The target was a resolvase/invertase-type recombinase catalytic domain-containing protein from Nocardia, possibly just one domain of it. Its binding site lay mainly on two helices and the nearby loops, and the binder was an antibody Fv. All structures and binding effects here were computed rather than measured, and may be mistaken.

Target sequence: MTSVQPLAYGYLRSDLLRDRDPNSVEQRLRTAAATLGYALGTIFYEPLPDSGTLPPAFVELVHECRRTEAHTVLTLHGHLSGMSVCCKVLEAILGGHTGATIQEIEPDE

Starting design: VH: QITLKESGPTLVKPTQTLTLTCTFSGFSLDNRGVSVSWIRQPPGKALEWLASIYSSDGKYYNPSLKSRLTVTKDTSKNQVVLTMTNMDPVDTATYYCARAYKGEFDYWGQGTLVTVSS VL: DIQMTQSPSSLSTSVGDRVTITCRASQDVKTFFAWYQQKPGKAPKLLIYDASKLQSGVASRFSGSGSGTDFTFTISSLQPEDVATYFCQQDNLISITFGQGTKLEIK

Predicted starting complex, target first:
Amino acid sequence: MTSVQPLAYGYLRSDLLRDRDPNSVEQRLRTAAATLGYALGTIFYEPLPDSGTLPPAFVELVHECRRTEAHTVLTLHGHLSGMSVCCKVLEAILGGHTGATIQEIEPDE
Amino acid sequence: QITLKESGPTLVKPTQTLTLTCTFSGFSLDNRGVSVSWIRQPPGKALEWLASIYSSDGKYYNPSLKSRLTVTKDTSKNQVVLTMTNMDPVDTATYYCARAYKGEFDYWGQGTLVTVSS
Amino acid sequence: DIQMTQSPSSLSTSVGDRVTITCRASQDVKTFFAWYQQKPGKAPKLLIYDASKLQSGVASRFSGSGSGTDFTFTISSLQPEDVATYFCQQDNLISITFGQGTKLEIK
Repeated sequence: MTSVQPLAYGYLRSDLLRDRDPNSVEQRLRTAAATLGYALGTIFYEPLPDSGTLPPAFVELVHECRRTEAHTVLTLHGHLSGMSVCCKVLEAILGGHTGATIQEIEPDE
Repeated sequence: QITLKESGPTLVKPTQTLTLTCTFSGFSLDNRGVSVSWIRQPPGKALEWLASIYSSDGKYYNPSLKSRLTVTKDTSKNQVVLTMTNMDPVDTATYYCARAYKGEFDYWGQGTLVTVSS
Repeated sequence: DIQMTQSPSSLSTSVGDRVTITCRASQDVKTFFAWYQQKPGKAPKLLIYDASKLQSGVASRFSGSGSGTDFTFTISSLQPEDVATYFCQQDNLISITFGQGTKLEIK
């Protein structure tokens, strides 16, 4: 008998990752997904925030969640904040178009 | 069975504030992926989206009308309320509330005609 | 703001004919696109969502296609009850815009 884990996606702000090893960050998100019972799909990396518009990687995330019917997005603390569109609006857009929710993975502290 | 119904005044004088209530049944705004929106249609013209509200209290407004619109909800009464300030005769239209699931309006109220006239 | 150009504005054709209506969005809207039917004095009825998916309870003669900026709505074999105005709708995740409509009549 084969168990199928539900699909989740990742969303990360590239500008908040600065000098971190990209492979280390991706593995942390993949490990958290597995611990929570998800198979992690694409991690959408948001480039530099663009003022006055929806973040382009976020738009692609919404489209992919709707296409695949994935209902969970994993991110790191703070990665949805500080953009020109506030995090409450981003969460509402994702939820309203896809039914998906966002789970922040807590830092090691 | 999902239903929505608009209620409020049918005649408003210019400069007054319009308040409309959408009362719905058969679903809850607590459900993920569900929103209630207000859309209007001037006689013989295209539909115009006004505002949307979600269970998260997230709200969107038509950018061209944002300064005049407020949308609120009372989830316990299954109601959504639209307020539109500084009404003008060009705002005469049938006002609908509609449920959206995953971004498309799958259930609509019957609409209420609001006339703005001296 | 996104402009929706819907063609034709009106159409008169015969029962059994194939009907094609198009919409062009001024900007890329991916597949966040829908088609509605509206009869006089009634609220719109959703027919097609996600550009090409048929809403539950809608007859299979209705279909949609397209992505990006160019979208097509088709009735494969026109029936008498299909007399109505048809609207396209886009959702660019910031605002929602409707086409001006296509009035469909039977000769």

Numbering runs sequentially along each chain, with binder residues marked VH or VL. One target helix presented V59, E60, V62, H63 and R66, a mix of nonpolar and polar side chains. The other offered V89, A92 and I93, and ended just beyond G96 and H97. Each mutant was made from the best design so far, the incumbent, and compared with it.

The first mutant changed F to Q at position 32 of VL, in CDR-L1, where the ring rested against target V62, H63 and R66. Predicted binding was about the same, so the incumbent stayed. Glutamine gave up V62 but kept the other contacts and hydrogen-bonded to R66, perhaps an even trade of packing for polar bonding.

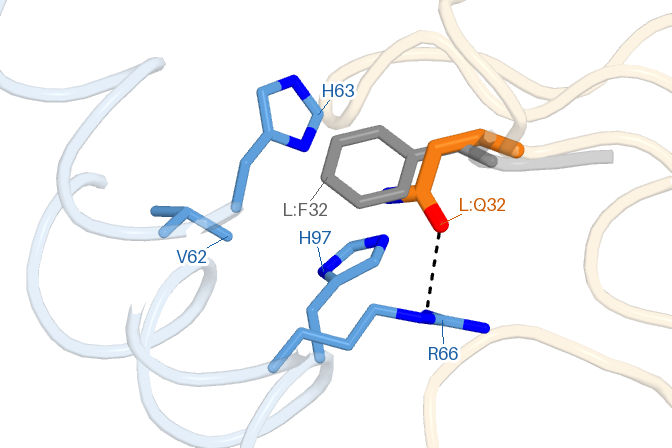
VL F to Q at position 32, with the old side chain gray, the new one orange, and target V62, H63, R66 and H97 blue. Dashes in these pictures mark polar contacts in a single prediction; the text follows the consensus of the predictions, so the two can differ.

Next came K to S at position 102 of VH, in CDR-H3. The lysine lay against target H97, and its backbone hydrogen-bonded to R66 and G96. The mutant was a poorer predicted binder. It could not be placed reliably on the target, but since serine has the same backbone groups, lost side-chain packing was a plausible cause.

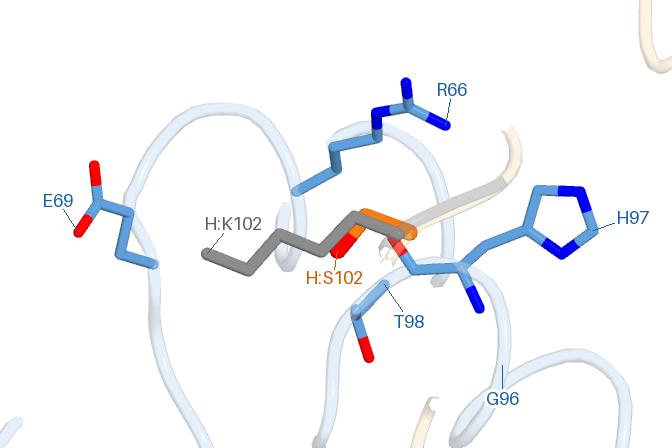
VH K to S at position 102, overlaid on the incumbent's pose, with target R66, G96 and H97.

In CDR-L3, L to W at position 93 of VL replaced a leucine nestled among target L54, V59, V62, I93 and H97. This was predicted to impair binding severely. No trustworthy binding geometry emerged; the bulky indole probably could not fit this largely hydrophobic pocket between the helices.

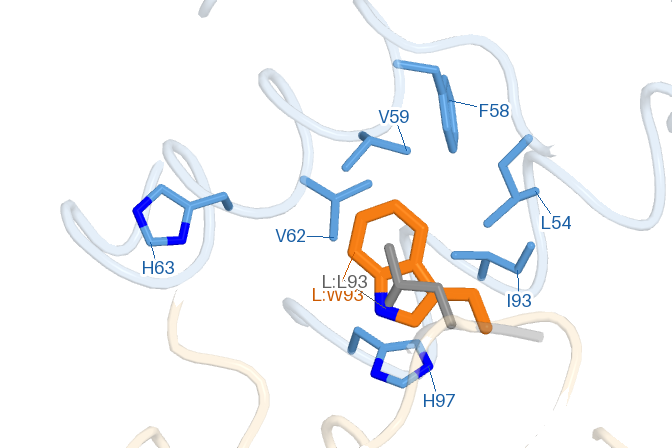
VL L to W at position 93, among target L54, V59, V62, I93 and H97.

The mutation G to I at position 103 of VH altered a CDR-H3 glycine whose backbone hydrogen-bonded to that of target G96. Expected affinity was essentially unchanged, and glycine was retained. Isoleucine lacked that bond and only grazed target R66, while VH K102 lost its bond to R66 and its packing against H97. The contacts did not explain why these losses were tolerated.

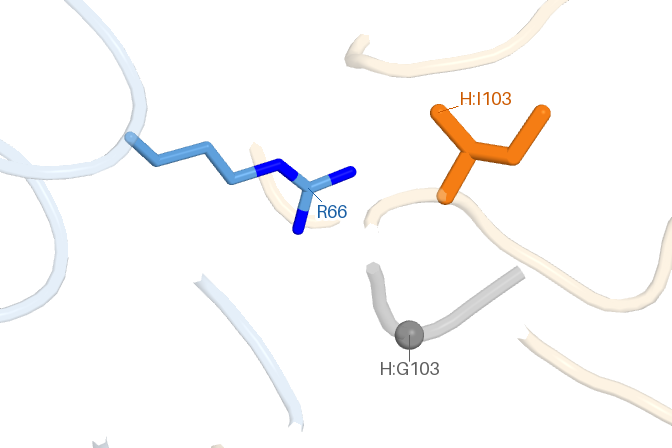
VH G to I at position 103 near target R66, with the old binder overlaid on the new pose.

Another mutant carried L to F at position 93 of VL, where leucine bridged target V59 and V62 on one helix and I93 and H97 on the other. It was expected to reduce affinity. Its placement was uncertain, but phenylalanine is also hydrophobic, which suggested that size and shape mattered here.

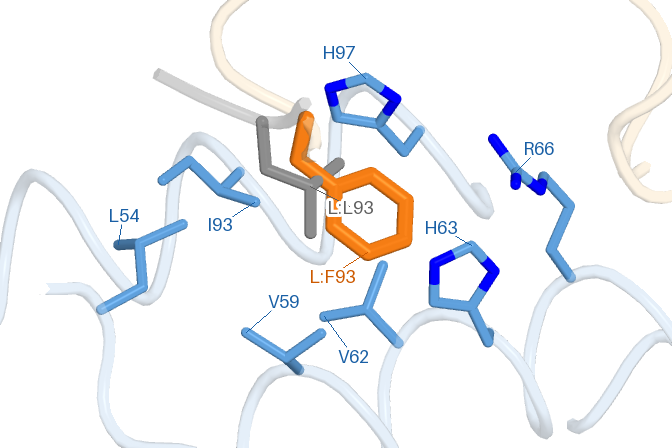
VL L to F at position 93, with target V59, V62, I93 and H97.

With L to A at position 93 of VL, the side chain that reached target L54, V62 and I93 shrank to a methyl group. The result was a poorer predicted binder. Although its contacts could not be assigned, alanine likely left the pocket underfilled.

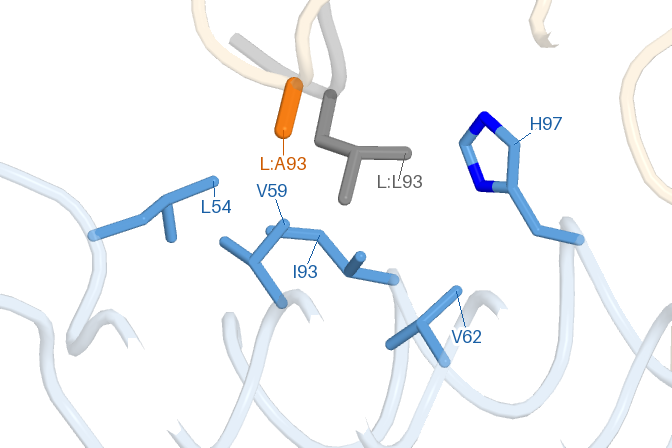
VL L to A at position 93, overlaid on the incumbent's pose, with target L54, V62 and I93.

The mutation L to Y at position 93 of VL exchanged the same leucine, beside target V62 and H97, for a phenol. This was predicted to impair binding. The modelled complex was unreliable, though a rigid ring and a hydroxyl needing a partner may both have suited the pocket poorly.

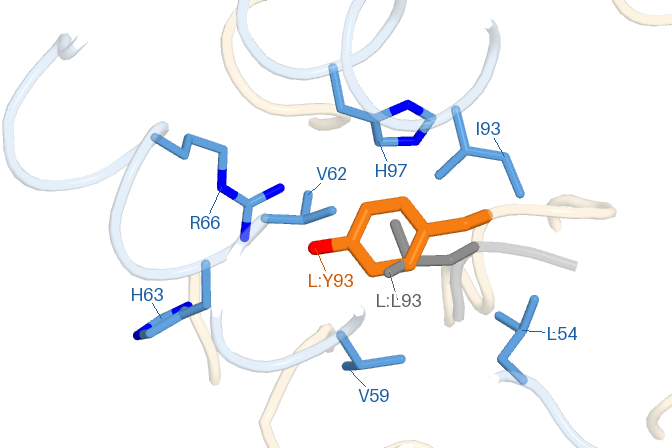
VL L to Y at position 93, with target V62, H63, R66 and H97.

Then L to P at position 93 of VL put a cyclic residue where leucine had met target L54, V59 and their neighbours. Affinity was expected to fall. With no dependable structure to inspect, the likely causes were proline's short reach and its constraint on the loop backbone.

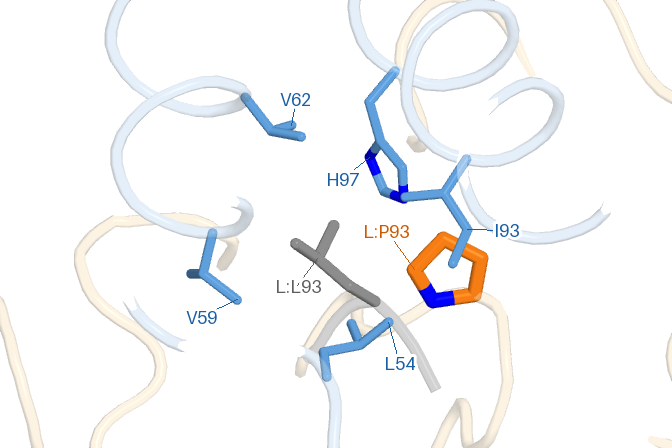
VL L to P at position 93, with target L54, V59, V62 and I93.

Nearby in CDR-L3, D to Y at position 91 of VL replaced an aspartate that touched and hydrogen-bonded to target H97. The mutant was a poorer predicted binder. How it sat on the target was unclear, but the much larger tyrosine may have broken that bond or crowded the histidine.

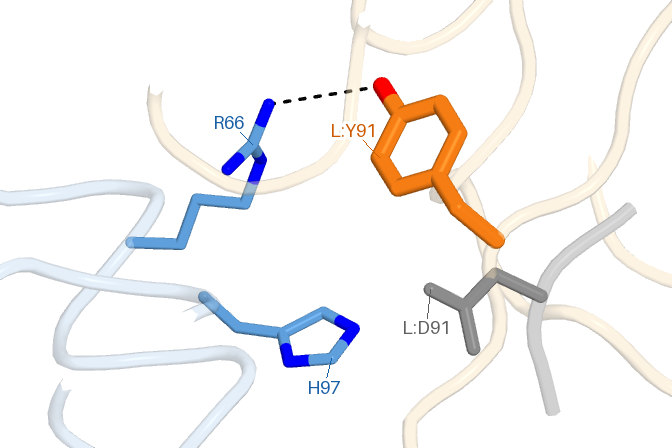
VL D to Y at position 91, beside target R66 and H97.

In CDR-L1, K to E at position 30 of VL reversed the charge of a residue that formed a salt bridge with target E60. This was expected to reduce affinity. The new contacts were uncertain; turning an attractive pair into two neighbouring negative charges was the simplest explanation.

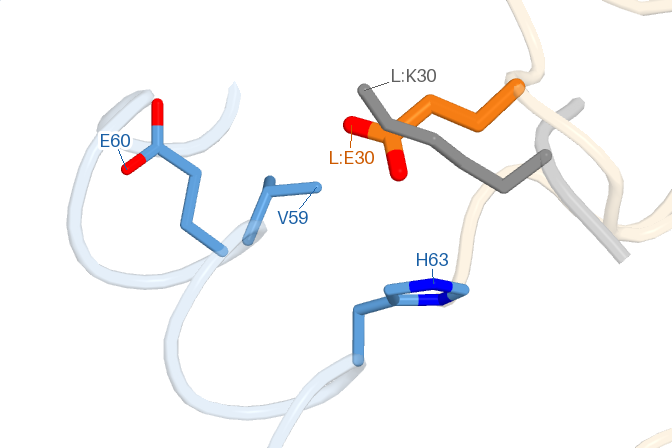
VL K to E at position 30, beside target V59, E60 and H63.

The mutation K to D at position 102 of VH substituted a short acid for the lysine that contacted target R66, G96 and H97. It was predicted to impair binding. No reliable arrangement was found. Like serine, aspartate probably offered too little nonpolar surface, and its charge may have been unwelcome near target E69.

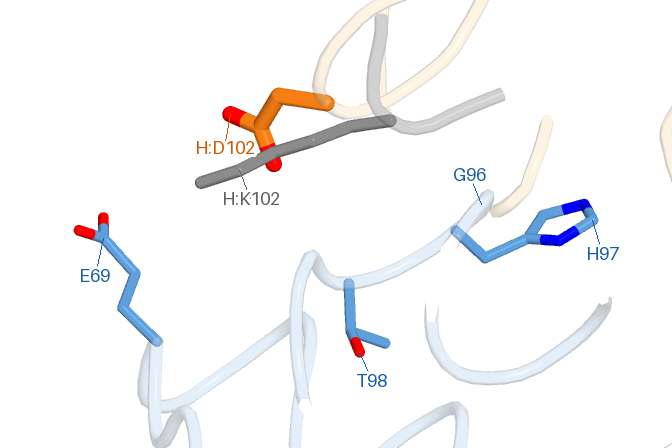
VH K to D at position 102, overlaid on the incumbent's pose, with target E69, G96, H97 and T98.

In CDR-H2, G to V at position 58 of VH replaced a glycine that only brushed target A92. The mutant was a far better predicted binder and became the incumbent. Valine packed against target V89 and A92, and elsewhere VL T31 gained a hydrogen bond to target H63. The small branched side chain probably covered a hydrophobic stretch of helix that glycine had left open.

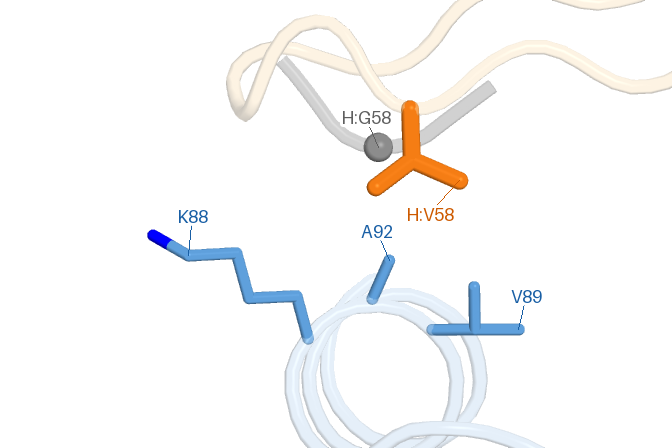
VH G to V at position 58, beside target K88, V89 and A92.

On that background, L to Q at position 93 of VL introduced an amide where leucine touched target L54, V59, V62, I93 and H97. This was expected to reduce affinity sharply. The mutant could not be positioned with confidence. Glutamine is close to leucine in size, so the cost of burying a polar group was a likely cause.

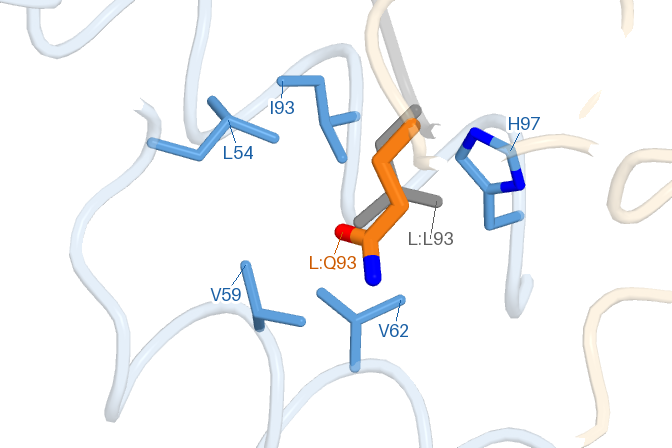
VL L to Q at position 93, among target L54, V59, V62, I93 and H97.

In CDR-H1, G to A at position 33 of VH added a methyl group to a residue that, in this incumbent, lightly touched target G95, G96 and G99. It was predicted to improve binding and was carried forward. Alanine's own contacts stayed just as light, but neighbouring VH R32 gained packing against target G95 and a backbone hydrogen bond with G96. Being less flexible than glycine, alanine may have steadied the loop in a useful shape.

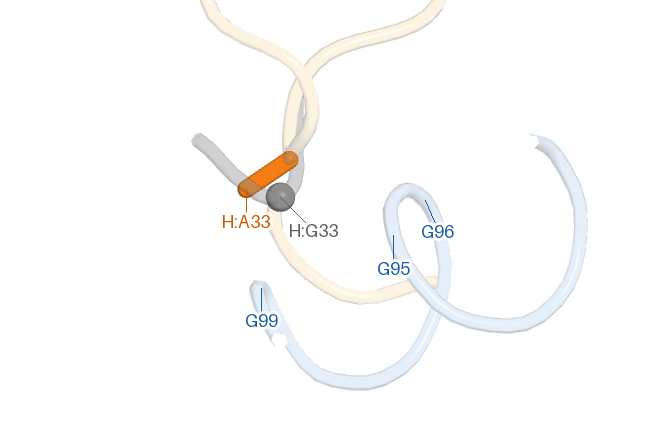
VH G to A at position 33, beside target G95, G96 and G99.

The next mutant had K to W at position 102 of VH. The lysine now lay against target T98, with its backbone bonded to R66 and G96. The mutant was a far poorer predicted binder. Tryptophan kept both bonds and packed against target E69, H71, H97 and T98; VL D50 gained packing with target R66, while VH V58 lost its contact with target K88. These contacts did not readily explain so large a drop, though accommodating the indole may have strained the overall fit.

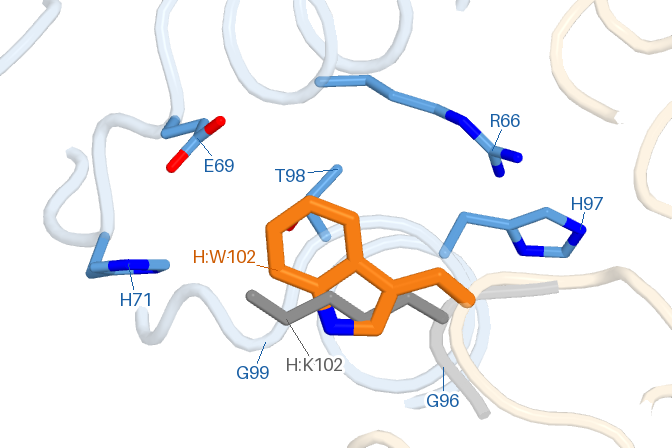
VH K to W at position 102, with target E69, H71, H97 and T98.

Back in CDR-H2, Y to L at position 60 of VH replaced a ring that rested on target V89 and I93. This was expected to enhance affinity, and the mutant became the incumbent. Leucine merely skimmed V89, so direct contacts did not account for the gain. A smaller side chain might have eased crowding near VH V58.

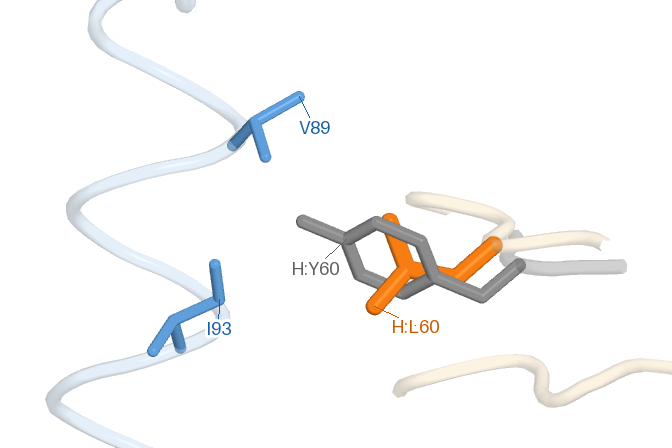
VH Y to L at position 60, beside target V89 and I93.

The mutation K to L at position 102 of VH removed the charge from a residue that lay against target H97 and T98 and made backbone bonds to R66 and G96. Predicted binding hardly changed, and the incumbent stood. Leucine preserved all these contacts, suggesting that a moderately sized aliphatic chain mattered more here than a positive charge.

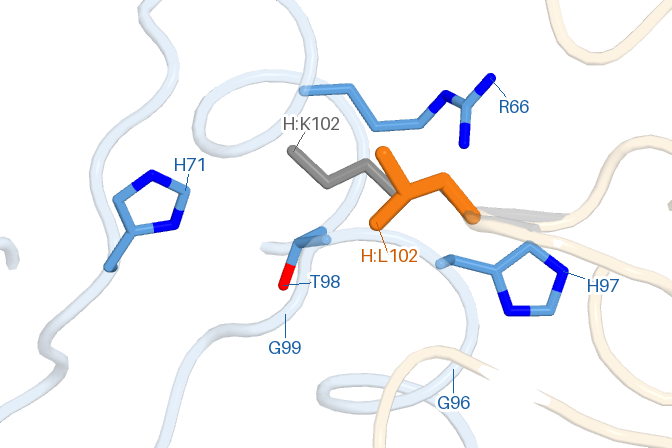
VH K to L at position 102, with target R66, G96, H97 and T98.

The best design overall combined three VH mutations: G to V at position 58, G to A at position 33 and Y to L at position 60. It was a far better predicted binder than the start, with a confidently modelled interface.

Final design: VH: QITLKESGPTLVKPTQTLTLTCTFSGFSLDNRAVSVSWIRQPPGKALEWLASIYSSDVKLYNPSLKSRLTVTKDTSKNQVVLTMTNMDPVDTATYYCARAYKGEFDYWGQGTLVTVSS VL: DIQMTQSPSSLSTSVGDRVTITCRASQDVKTFFAWYQQKPGKAPKLLIYDASKLQSGVASRFSGSGSGTDFTFTISSLQPEDVATYFCQQDNLISITFGQGTKLEIK

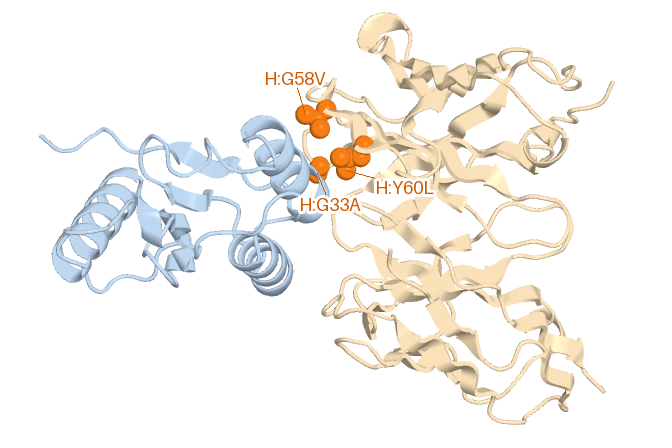
The whole final complex, with the target pale blue, the binder pale orange and the side chains that differ from the start as orange spheres.

Against this target, the predictions favored aliphatic side chains of fitting size: VL L93 between the helices and VH V58 against target K88, V89 and A92. They also preferred alanine to glycine at VH 33 and leucine to tyrosine at VH 60, although both made little contact. VH 102 accepted lysine or leucine, with its backbone bonded to target R66 and G96. Polar partners completed the modelled interface: VL K30 for target E60, VL T31 for H63, VL D91 for H97, and the untested acids VH E104 and VL D50 for R66. The changes to avoid, by these predictions, were aromatic, small, polar or proline residues at VL 93, short polar residues or tryptophan at VH 102, an acid at VL 30 and tyrosine at VL 91.